# Nanobody variants against a Clostridium GGDEF domain-containing protein

Target, a GGDEF domain-containing protein from Clostridium: MNYKELGKERLIEIIEEKEKLIEEFKSLKIKLQYNACMDDVTGVLNRIAGLEILEKTILESARQEENFIICFADIDDFKKVNDVVGHIEGDKILEEVGSILRANIRKTDTVFRIGGDEFIIIFPDTTLQVAKTICSRVCMDIYELKEMYNSNYKIGLSCGLSQYNFNSKISASELIRMADEGMYANKRGKR

Starting nanobody (VHH), numbered sequentially along the chain: EVQVVESGGGLVQPGGSLRLSCAASGFTFNEGSRIGGWYRQAPGNQHERVAIILSANVKYYPDSVKGRFTISRDNAKNTGYLQMNSLKSEDTAVYYCAAVDRGGGFTIYWGQGTQVTVSS

Modelled complex:
Amino acid sequence: MNYKELGKERLIEIIEEKEKLIEEFKSLKIKLQYNACMDDVTGVLNRIAGLEILEKTILESARQEENFIICFADIDDFKKVNDVVGHIEGDKILEEVGSILRANIRKTDTVFRIGGDEFIIIFPDTTLQVAKTICSRVCMDIYELKEMYNSNYKIGLSCGLSQYNFNSKISASELIRMADEGMYANKRGKR
Amino acid sequence: EVQVVESGGGLVQPGGSLRLSCAASGFTFNEGSRIGGWYRQAPGNQHERVAIILSANVKYYPDSVKGRFTISRDNAKNTGYLQMNSLKSEDTAVYYCAAVDRGGGFTIYWGQGTQVTVSS
Repeated sequence: MNYKELGKERLIEIIEEKEKLIEEFKSLKIKLQYNACMDDVTGVLNRIAGLEILEKTILESARQEENFIICFADIDDFKKVNDVVGHIEGDKILEEVGSILRANIRKTDTVFRIGGDEFIIIFPDTTLQVAKTICSRVCMDIYELKEMYNSNYKIGLSCGLSQYNFNSKISASELIRMADEGMYANKRGKR
Repeated sequence: EVQVVESGGGLVQPGGSLRLSCAASGFTFNEGSRIGGWYRQAPGNQHERVAIILSANVKYYPDSVKGRFTISRDNAKNTGYLQMNSLKSEDTAVYYCAAVDRGGGFTIYWGQGTQVTVSS
């Protein structure tokens, strides 16, 4: 297209058309970025985005010489409940858990869905005691919500915590495994 | 002895509004022990959850009232509120307030209820 040959009125029309297209692309870009980072059922970050933040947090921990905590969380008996109530009701439970997780963490914290009924919370620059307090509040909110439903099934949350020491060389996978083992031990103790 | 008392019910025309109040006494209010929600029961129906507010101020409403009802609380006064707007005849029921105690055990205390009637 040879813009030099166009009159002012035609150039204005072209500019307006391009501005509209730019706004459409901006809207599409925002939607695609959201879909690429967010879990659509729970409204928390998805596995890929969450693991990227965890890797970044490990790097920042070493640089800043600041420890951090993660929590591995698992919905108690979710497979059993999902088998009884079906996938649609199971997704509502996941949405509710996601909402409670997001509401209880601080703005500096991150929560993501790592698996079907499994979540990880990242607590940057945080002590174990502070992380325990936040996780306990999450667990009680989930328990309270289900008791008020007076349902034929009980939903709870089991949590395991692990600390990343800034001068350690452990991987994100090992940190997660330690938290998962703690979570599993706590889950078995409930039985 | 824990007491939970609802007030503010009455007769209202369709499209109208009411504000229910709930006062609790007999236990110490704190972040985990507070007004937790509202339920209702219409004649011949089971109890229906109307609104829940959790310790982190997360609020839940069933689809039947979402956008029309708003739960709130004032822990300093040991009170909770349910603002009901755009009322429909289907909202006719006895409304119950629930207070939650997270102390040594998890306990829910219910009031006696307040009647809301939506009729032209």

Every structure and binding outcome here came from prediction, and nothing was measured.

## Positions across the three CDRs

With Arg34Tyr/Ala56Ser, predicted binding deteriorated relative to the starting design, which served as the first template. In that design, Arg34 of CDR1 formed a salt bridge with target Glu144, and Ala56 of CDR2 rested against target Ala103. The variant could not be placed reliably on the target, so its contacts were unknown. Tyrosine cannot supply the positive charge of a salt bridge, which was a plausible cost, but the two substitutions could not be judged separately here.

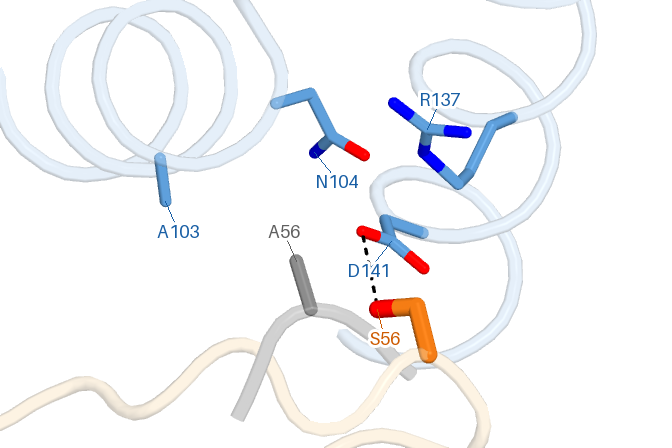
Ala56Ser near target Ala103, Asn104, Arg137 and Asp141, with the old side chain in gray, the new one in orange and target residues in blue. In every panel, a dashed line is a polar contact in that particular model; only those that persist from model to model count as bonds in the text.

The complex with the binder bearing Ile35Phe/Phe106Ala was predicted to be looser than with the template. Ile35 in CDR1 had no consistent contact with the target, whereas Phe106 in CDR3 lay across target Tyr143, Glu144 and Glu147. No dependable binding mode emerged for the variant. Removing the ring at 106 may have uncovered that helical surface, although added bulk at 35 could also have disturbed the nanobody itself.

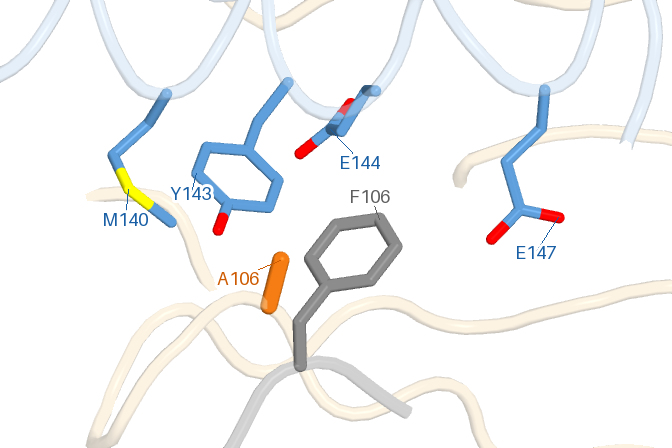
Phe106Ala beside target Met140, Tyr143, Glu144 and Glu147.

Ala56Ser/Phe106Ala made predicted binding much weaker. The pair put a polar hydroxyl on the side chain facing target Ala103 and again removed the CDR3 ring, and the model gave no trustworthy placement. Two unfavorable variants now shared Phe106Ala, which cast suspicion on it without isolating it.

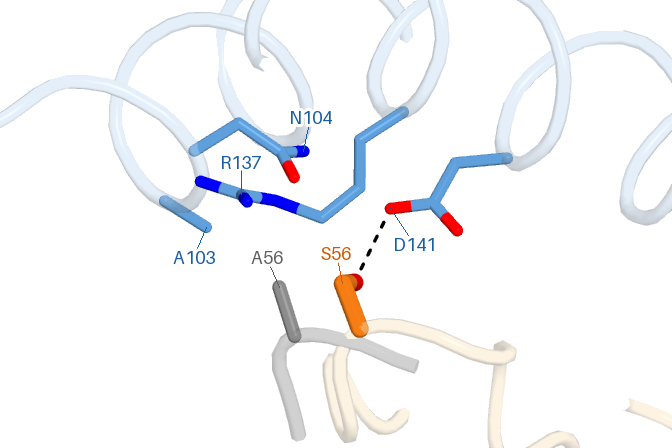
Ala56Ser with target Ala103, Asn104, Arg137 and Asp141.

## CDR3 near target Asp141 and Glu144

The Val100Ser/Arg102Asn variant was compared with the template, and its computed binding was judged far worse. Binder Val100 had leaned on target Glu144. Binder Arg102 had formed salt bridges with target Asp141 and Glu144, while also touching target Met140 and hydrogen-bonding to its backbone. The variant's position on the target was too uncertain to interpret. Asparagine lacks the reach and charge that suit arginine to an acidic patch, and serine offers less nonpolar surface than valine, so either could have contributed.

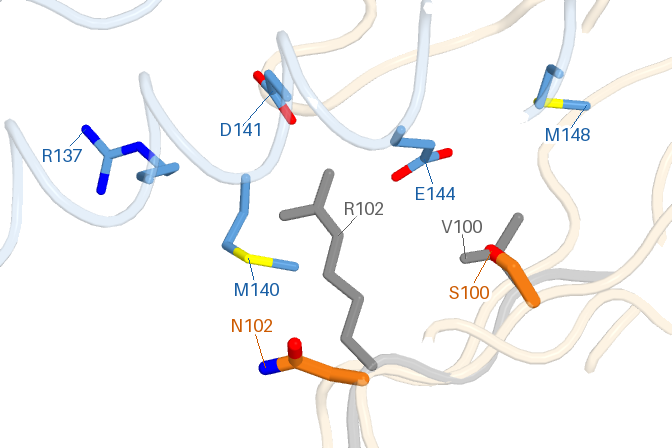
Val100Ser/Arg102Asn superimposed on the template's pose, with target Arg137, Met140, Asp141, Glu144 and Met148.

In the predictions, Asp101Ser appeared to compromise binding. Neither aspartate nor serine at this CDR3 position made a lasting contact with the target, but the neighboring Val100 lost its contact with target Glu144. An indirect effect on the shape of the loop was possible. The starting design remained the template.

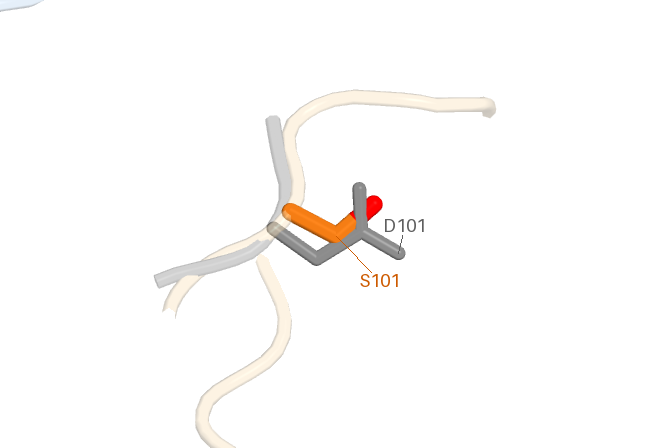
Asp101Ser, with no target residue near enough to be drawn.

## CDR2 and the target surface from Glu96 to Ala103

Tyr60Phe/Thr107Lys appeared to improve modelled binding to the target. In CDR2, Tyr60 had hydrogen-bonded to the backbone of target Glu96 and lain against target Glu96 and Leu145. Phe60 gave up the hydrogen bond, kept both packing partners and added target Ser99 and Ile100. Without its hydroxyl, the ring may have settled more fully onto this partly nonpolar surface. Position 107 in CDR3 had no persistent target contact as either threonine or lysine, though an added positive charge could suit so acidic a site from a distance. Neither substitution could take sole credit, and both were carried into the new template.

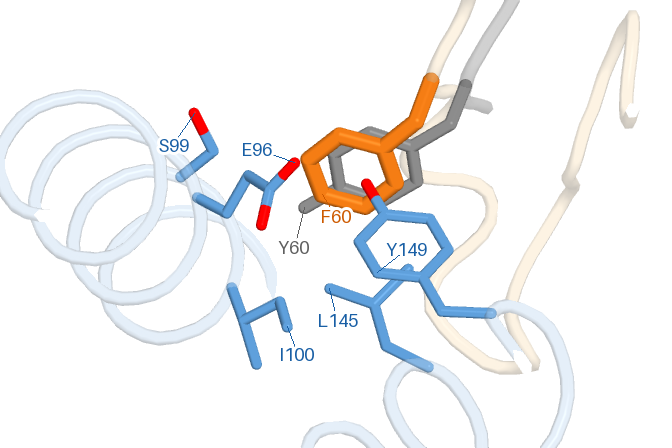
Tyr60Phe among target Glu96, Ser99, Ile100, Leu145 and Tyr149.

With Ala56Ser alone, predicted binding held roughly steady against the new template. Ser56 exchanged alanine's contact with target Ala103 for a hydrogen bond to target Asp141. The adjacent binder Ser55 released that aspartate and hydrogen-bonded to target Glu144 instead. Meanwhile, binder Val58 lost touch with target Ala103, as did binder Val100 with target Glu144. The polar gains seemed only to offset the lost packing, and the substitution was not kept.

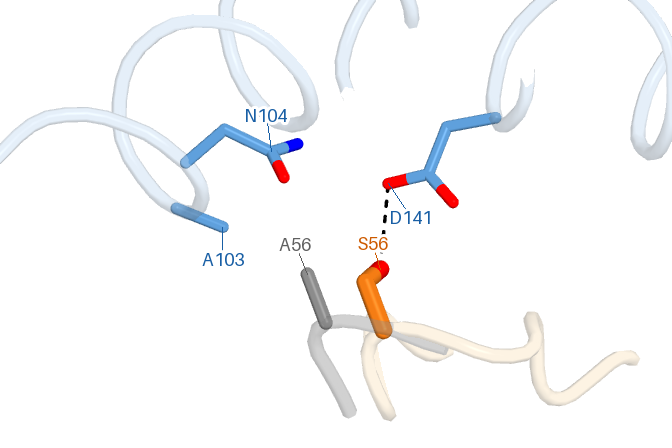
Ala56Ser next to target Ala103, Asn104 and Asp141.

## CDR3 along the target helix from Met140 to Met148

The complex with the binder bearing Ile108Pro was expected to be far looser than with the template. Ile108 had packed against target Met148, a good match between two hydrophobic side chains. Pro108 made no stable contact, and binder Arg102 also stopped packing against target Met140. Proline restricts the backbone and lacks an amide hydrogen, so it may have distorted CDR3 as well as removing a contact.

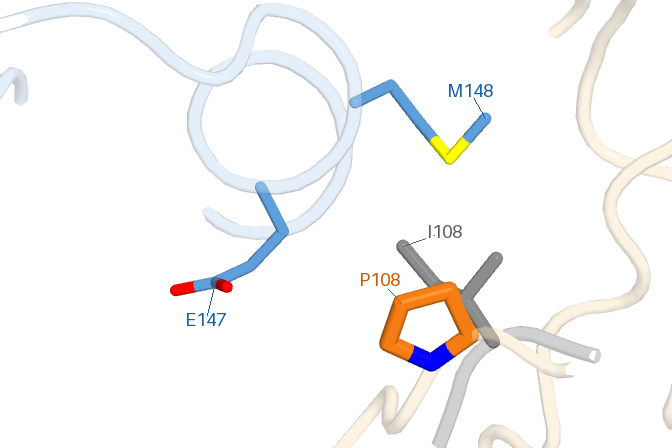
Ile108Pro beside target Glu147 and Met148.

Asp101Ser, this time made on the Tyr60Phe/Thr107Lys template, made predicted binding stronger and was carried forward. Position 101 still did not engage the target directly. Binder Phe106 gained a contact with target Met148, while binder Leu54 and Val100 no longer packed against target Glu144. A shift toward the hydrophobic methionine may have helped, but the contacts did not explain why the two templates responded differently. The same substitution had been unfavorable in the starting design, so its effect evidently depended on the surrounding sequence.

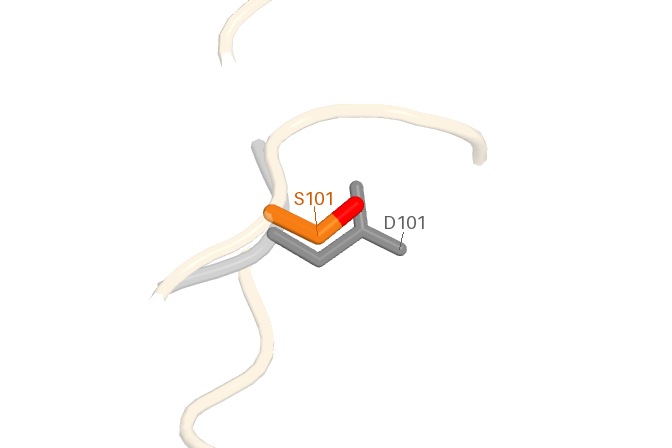
Asp101Ser in close-up, where no target residue lies close enough to show.

The Ala56Phe/Phe106Asn variant was assessed against this updated template, and its predicted binding was judged worse. In CDR2, the larger Phe56 kept target Ala103 and reached target Asn104 and Arg137. In CDR3, Asn106 touched target Met140 and Tyr143 and made a backbone hydrogen bond with the latter, but lost the ring's contacts with target Glu144, Glu147 and Met148.

Elsewhere, target Asp141 gained a salt bridge with binder Arg34 and a backbone hydrogen bond with binder Ser55, which also met target Arg137. Binder Leu54 came away from target Leu145, and binder Val58 from target Ser99 and Ala103. The new interactions apparently did not repay the lost packing, though the cost could not be assigned to one substitution.

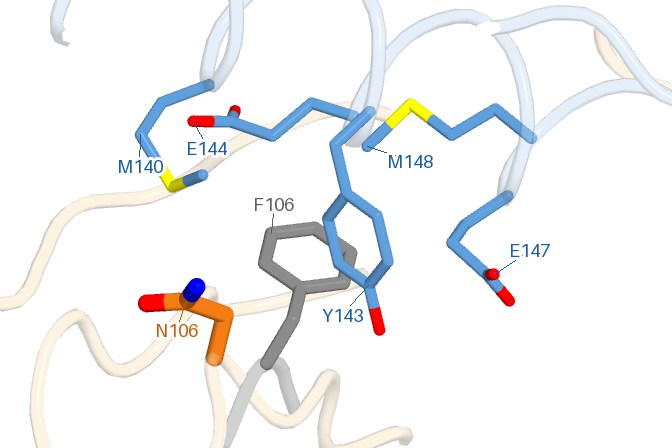
Phe106Asn with target Met140, Tyr143, Glu144, Glu147 and Met148.

According to the modelling, Phe106Ala alone appeared to compromise binding severely. Where the ring had spanned target Tyr143, Glu144, Glu147 and Met148, alanine reached only Tyr143. Binder Val100 regained target Glu144, but binder Ile52 in CDR2 lost target Leu145 and Tyr149. This variant isolated position 106 and agreed with every earlier one that had removed the ring. A broad aromatic face probably covered the helix in a way that neither alanine nor asparagine could.

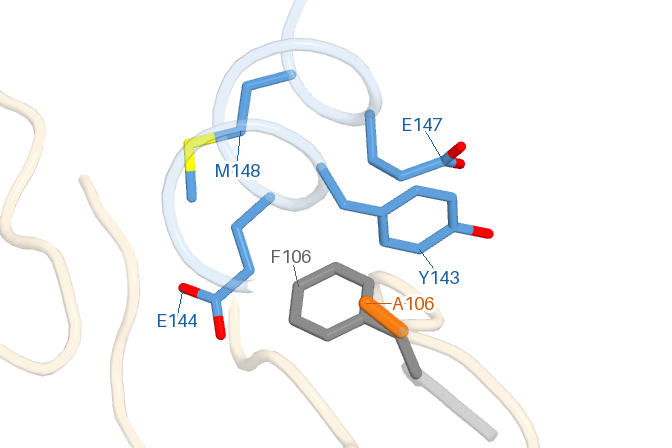
Phe106Ala facing target Tyr143, Glu144, Glu147 and Met148.

Ile108Pro, repeated with Ser101 in place, appeared to impair predicted binding greatly. The contact between position 108 and target Met148 vanished again. Binder Val100 also lost that methionine, binder Val58 lost target Ala103, and binder Arg102 lost its salt bridge to target Glu144. New contacts of binder Leu54 with target Glu144 and binder Phe106 with target Met140 did not seem to compensate. Unlike Asp101Ser, this substitution fared the same way in both backgrounds.

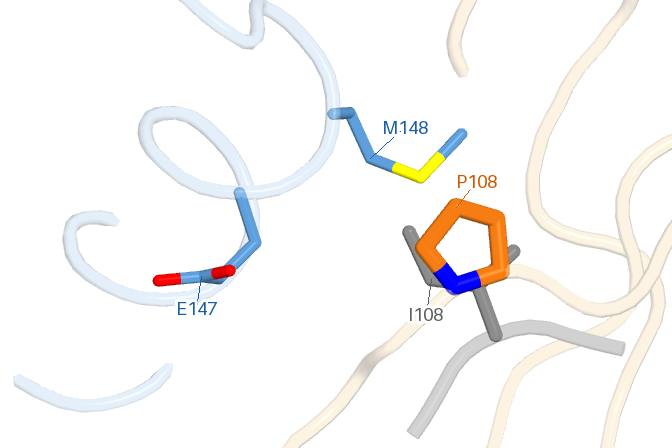
Ile108Pro with target Glu147 and Met148.

## The surface around target Ile100, Leu145 and Met148

With Leu54Glu, computed binding deteriorated sharply versus the template. Leu54 in CDR2 had sat against target Ile100, Asp141 and Leu145. No credible arrangement of the complex was found for the variant. Glutamate would bring a negative charge up to two hydrophobic side chains and an aspartate, so the cost of burying that charge and repulsion from the target were both reasonable explanations.

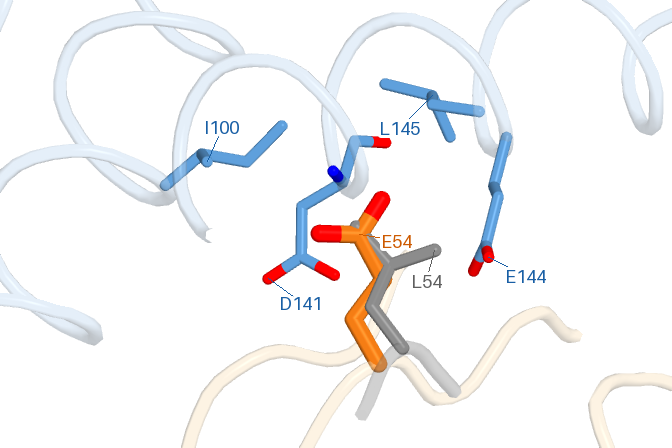
Leu54Glu overlaid on the template's pose, with target Ile100, Asp141, Glu144 and Leu145.

Gly36Val/Ile52Val made modelled binding much weaker. Gly36 in CDR1 had only grazed target Met148, and Val36 made fuller contact with it. In CDR2, the shorter Val52 kept target Met148 but no longer reached target Leu145 or Tyr149. Binder Ser55 gained a backbone hydrogen bond with target Asp141, yet binder Leu54 lost target Leu145, and binder Val100 and Phe106 both lost target Met148. Bulk at 36 may have crowded other residues off the methionine, or trimming 52 may have left a gap. The pair did not distinguish these possibilities.

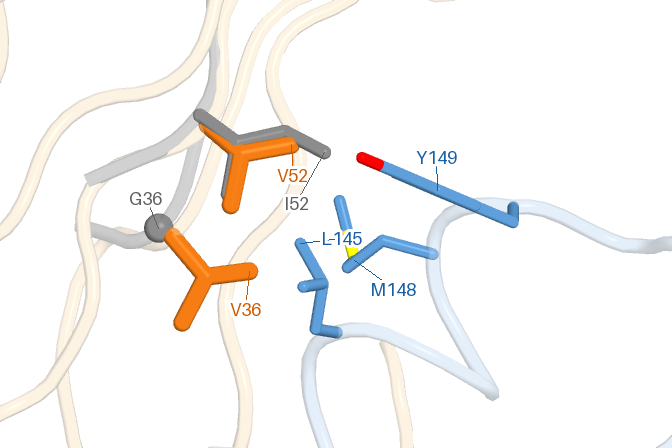
Gly36Val/Ile52Val around target Leu145, Met148 and Tyr149.

## The arginines facing target Glu144

The Arg102Tyr variant was set against the template, and its expected binding was judged far worse. Tyr102 preserved the CDR3 contact with target Met140 but replaced the salt bridge to target Glu144 with a hydrogen bond. Binder Leu54 picked up target Glu144 and binder Ser55 gained a backbone hydrogen bond with target Asp141, while binder Val100 and Phe106 parted from target Met148. The result suggested that a neutral donor was a poor stand-in for a positive charge here, although the loosened packing around the methionine may have mattered too.

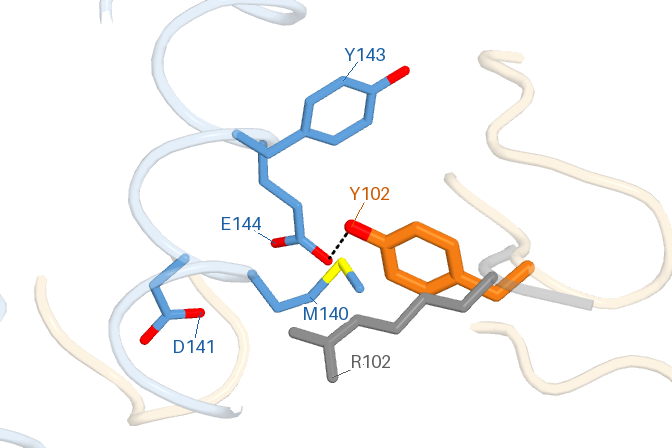
Arg102Tyr near target Met140, Asp141, Tyr143 and Glu144.

In the calculations, Arg34His/Gly36Tyr appeared to compromise binding heavily. Both positions lay in CDR1, where Arg34 had paired with target Glu144 and Gly36 had just brushed target Met148. The variant's placement was too doubtful to give contacts. Histidine is shorter than arginine and mostly uncharged at neutral pH, and tyrosine needs far more room than glycine. A lost salt bridge or crowding would each fit the earlier variants at these positions, but neither position was ever changed alone.

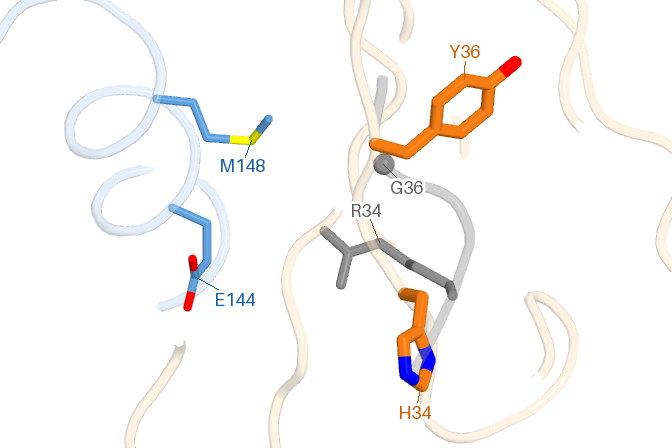
Arg34His/Gly36Tyr beside target Glu144 and Met148.

## The whole interface

The best design carried Tyr60Phe/Asp101Ser/Thr107Lys. It was predicted to bind far better than the starting nanobody, with moderate confidence in the modelled interface.

Final nanobody: EVQVVESGGGLVQPGGSLRLSCAASGFTFNEGSRIGGWYRQAPGNQHERVAIILSANVKFYPDSVKGRFTISRDNAKNTGYLQMNSLKSEDTAVYYCAAVSRGGGFKIYWGQGTQVTVSS

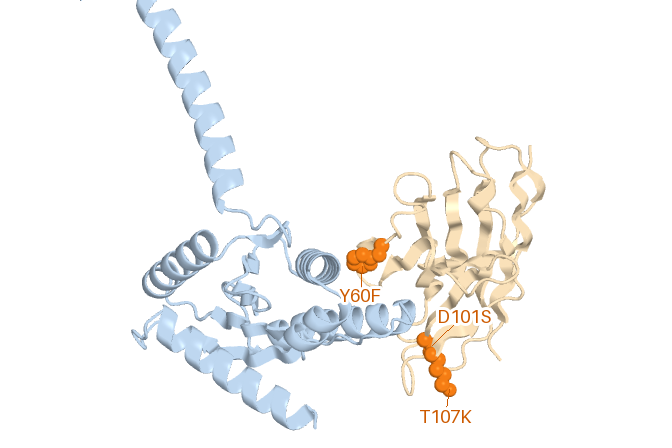
The final complex, with the target in pale blue, the binder in pale orange and the side chains of Tyr60Phe/Asp101Ser/Thr107Lys as orange spheres.

The predictions favored a binder that enclosed the target's Leu145, Met148 and Tyr149 mainly with hydrophobic side chains. Binder Ile52 touched all three, while binder Val100, Phe106 and Ile108 gathered around the methionine. From the framework, Tyr39 lay against target Met148 and hydrogen-bonded to its backbone, and Arg49 met target Tyr149, though neither was varied. Single substitutions gave the clearest support for a large aromatic at binder position 106, a nonpolar side chain at 54, isoleucine over proline at 108, and a long, positively charged side chain at 102 to pair with target Glu144. Paired substitutions gave less direct support for arginine at 34, glycine at 36, isoleucine at 52, and phenylalanine at 60 together with lysine at 107. Serine at 101 was favored only once that last pair was present, and position 56 accepted alanine or serine about equally.

The predictions disfavored a negative charge at binder position 54, proline at 108, a small side chain at 106 and loss of the charge at 102, along with the pairs that replaced Arg34 or enlarged Gly36. Extra hydrogen bonds brought no predicted advantage when they came with a loss of existing packing.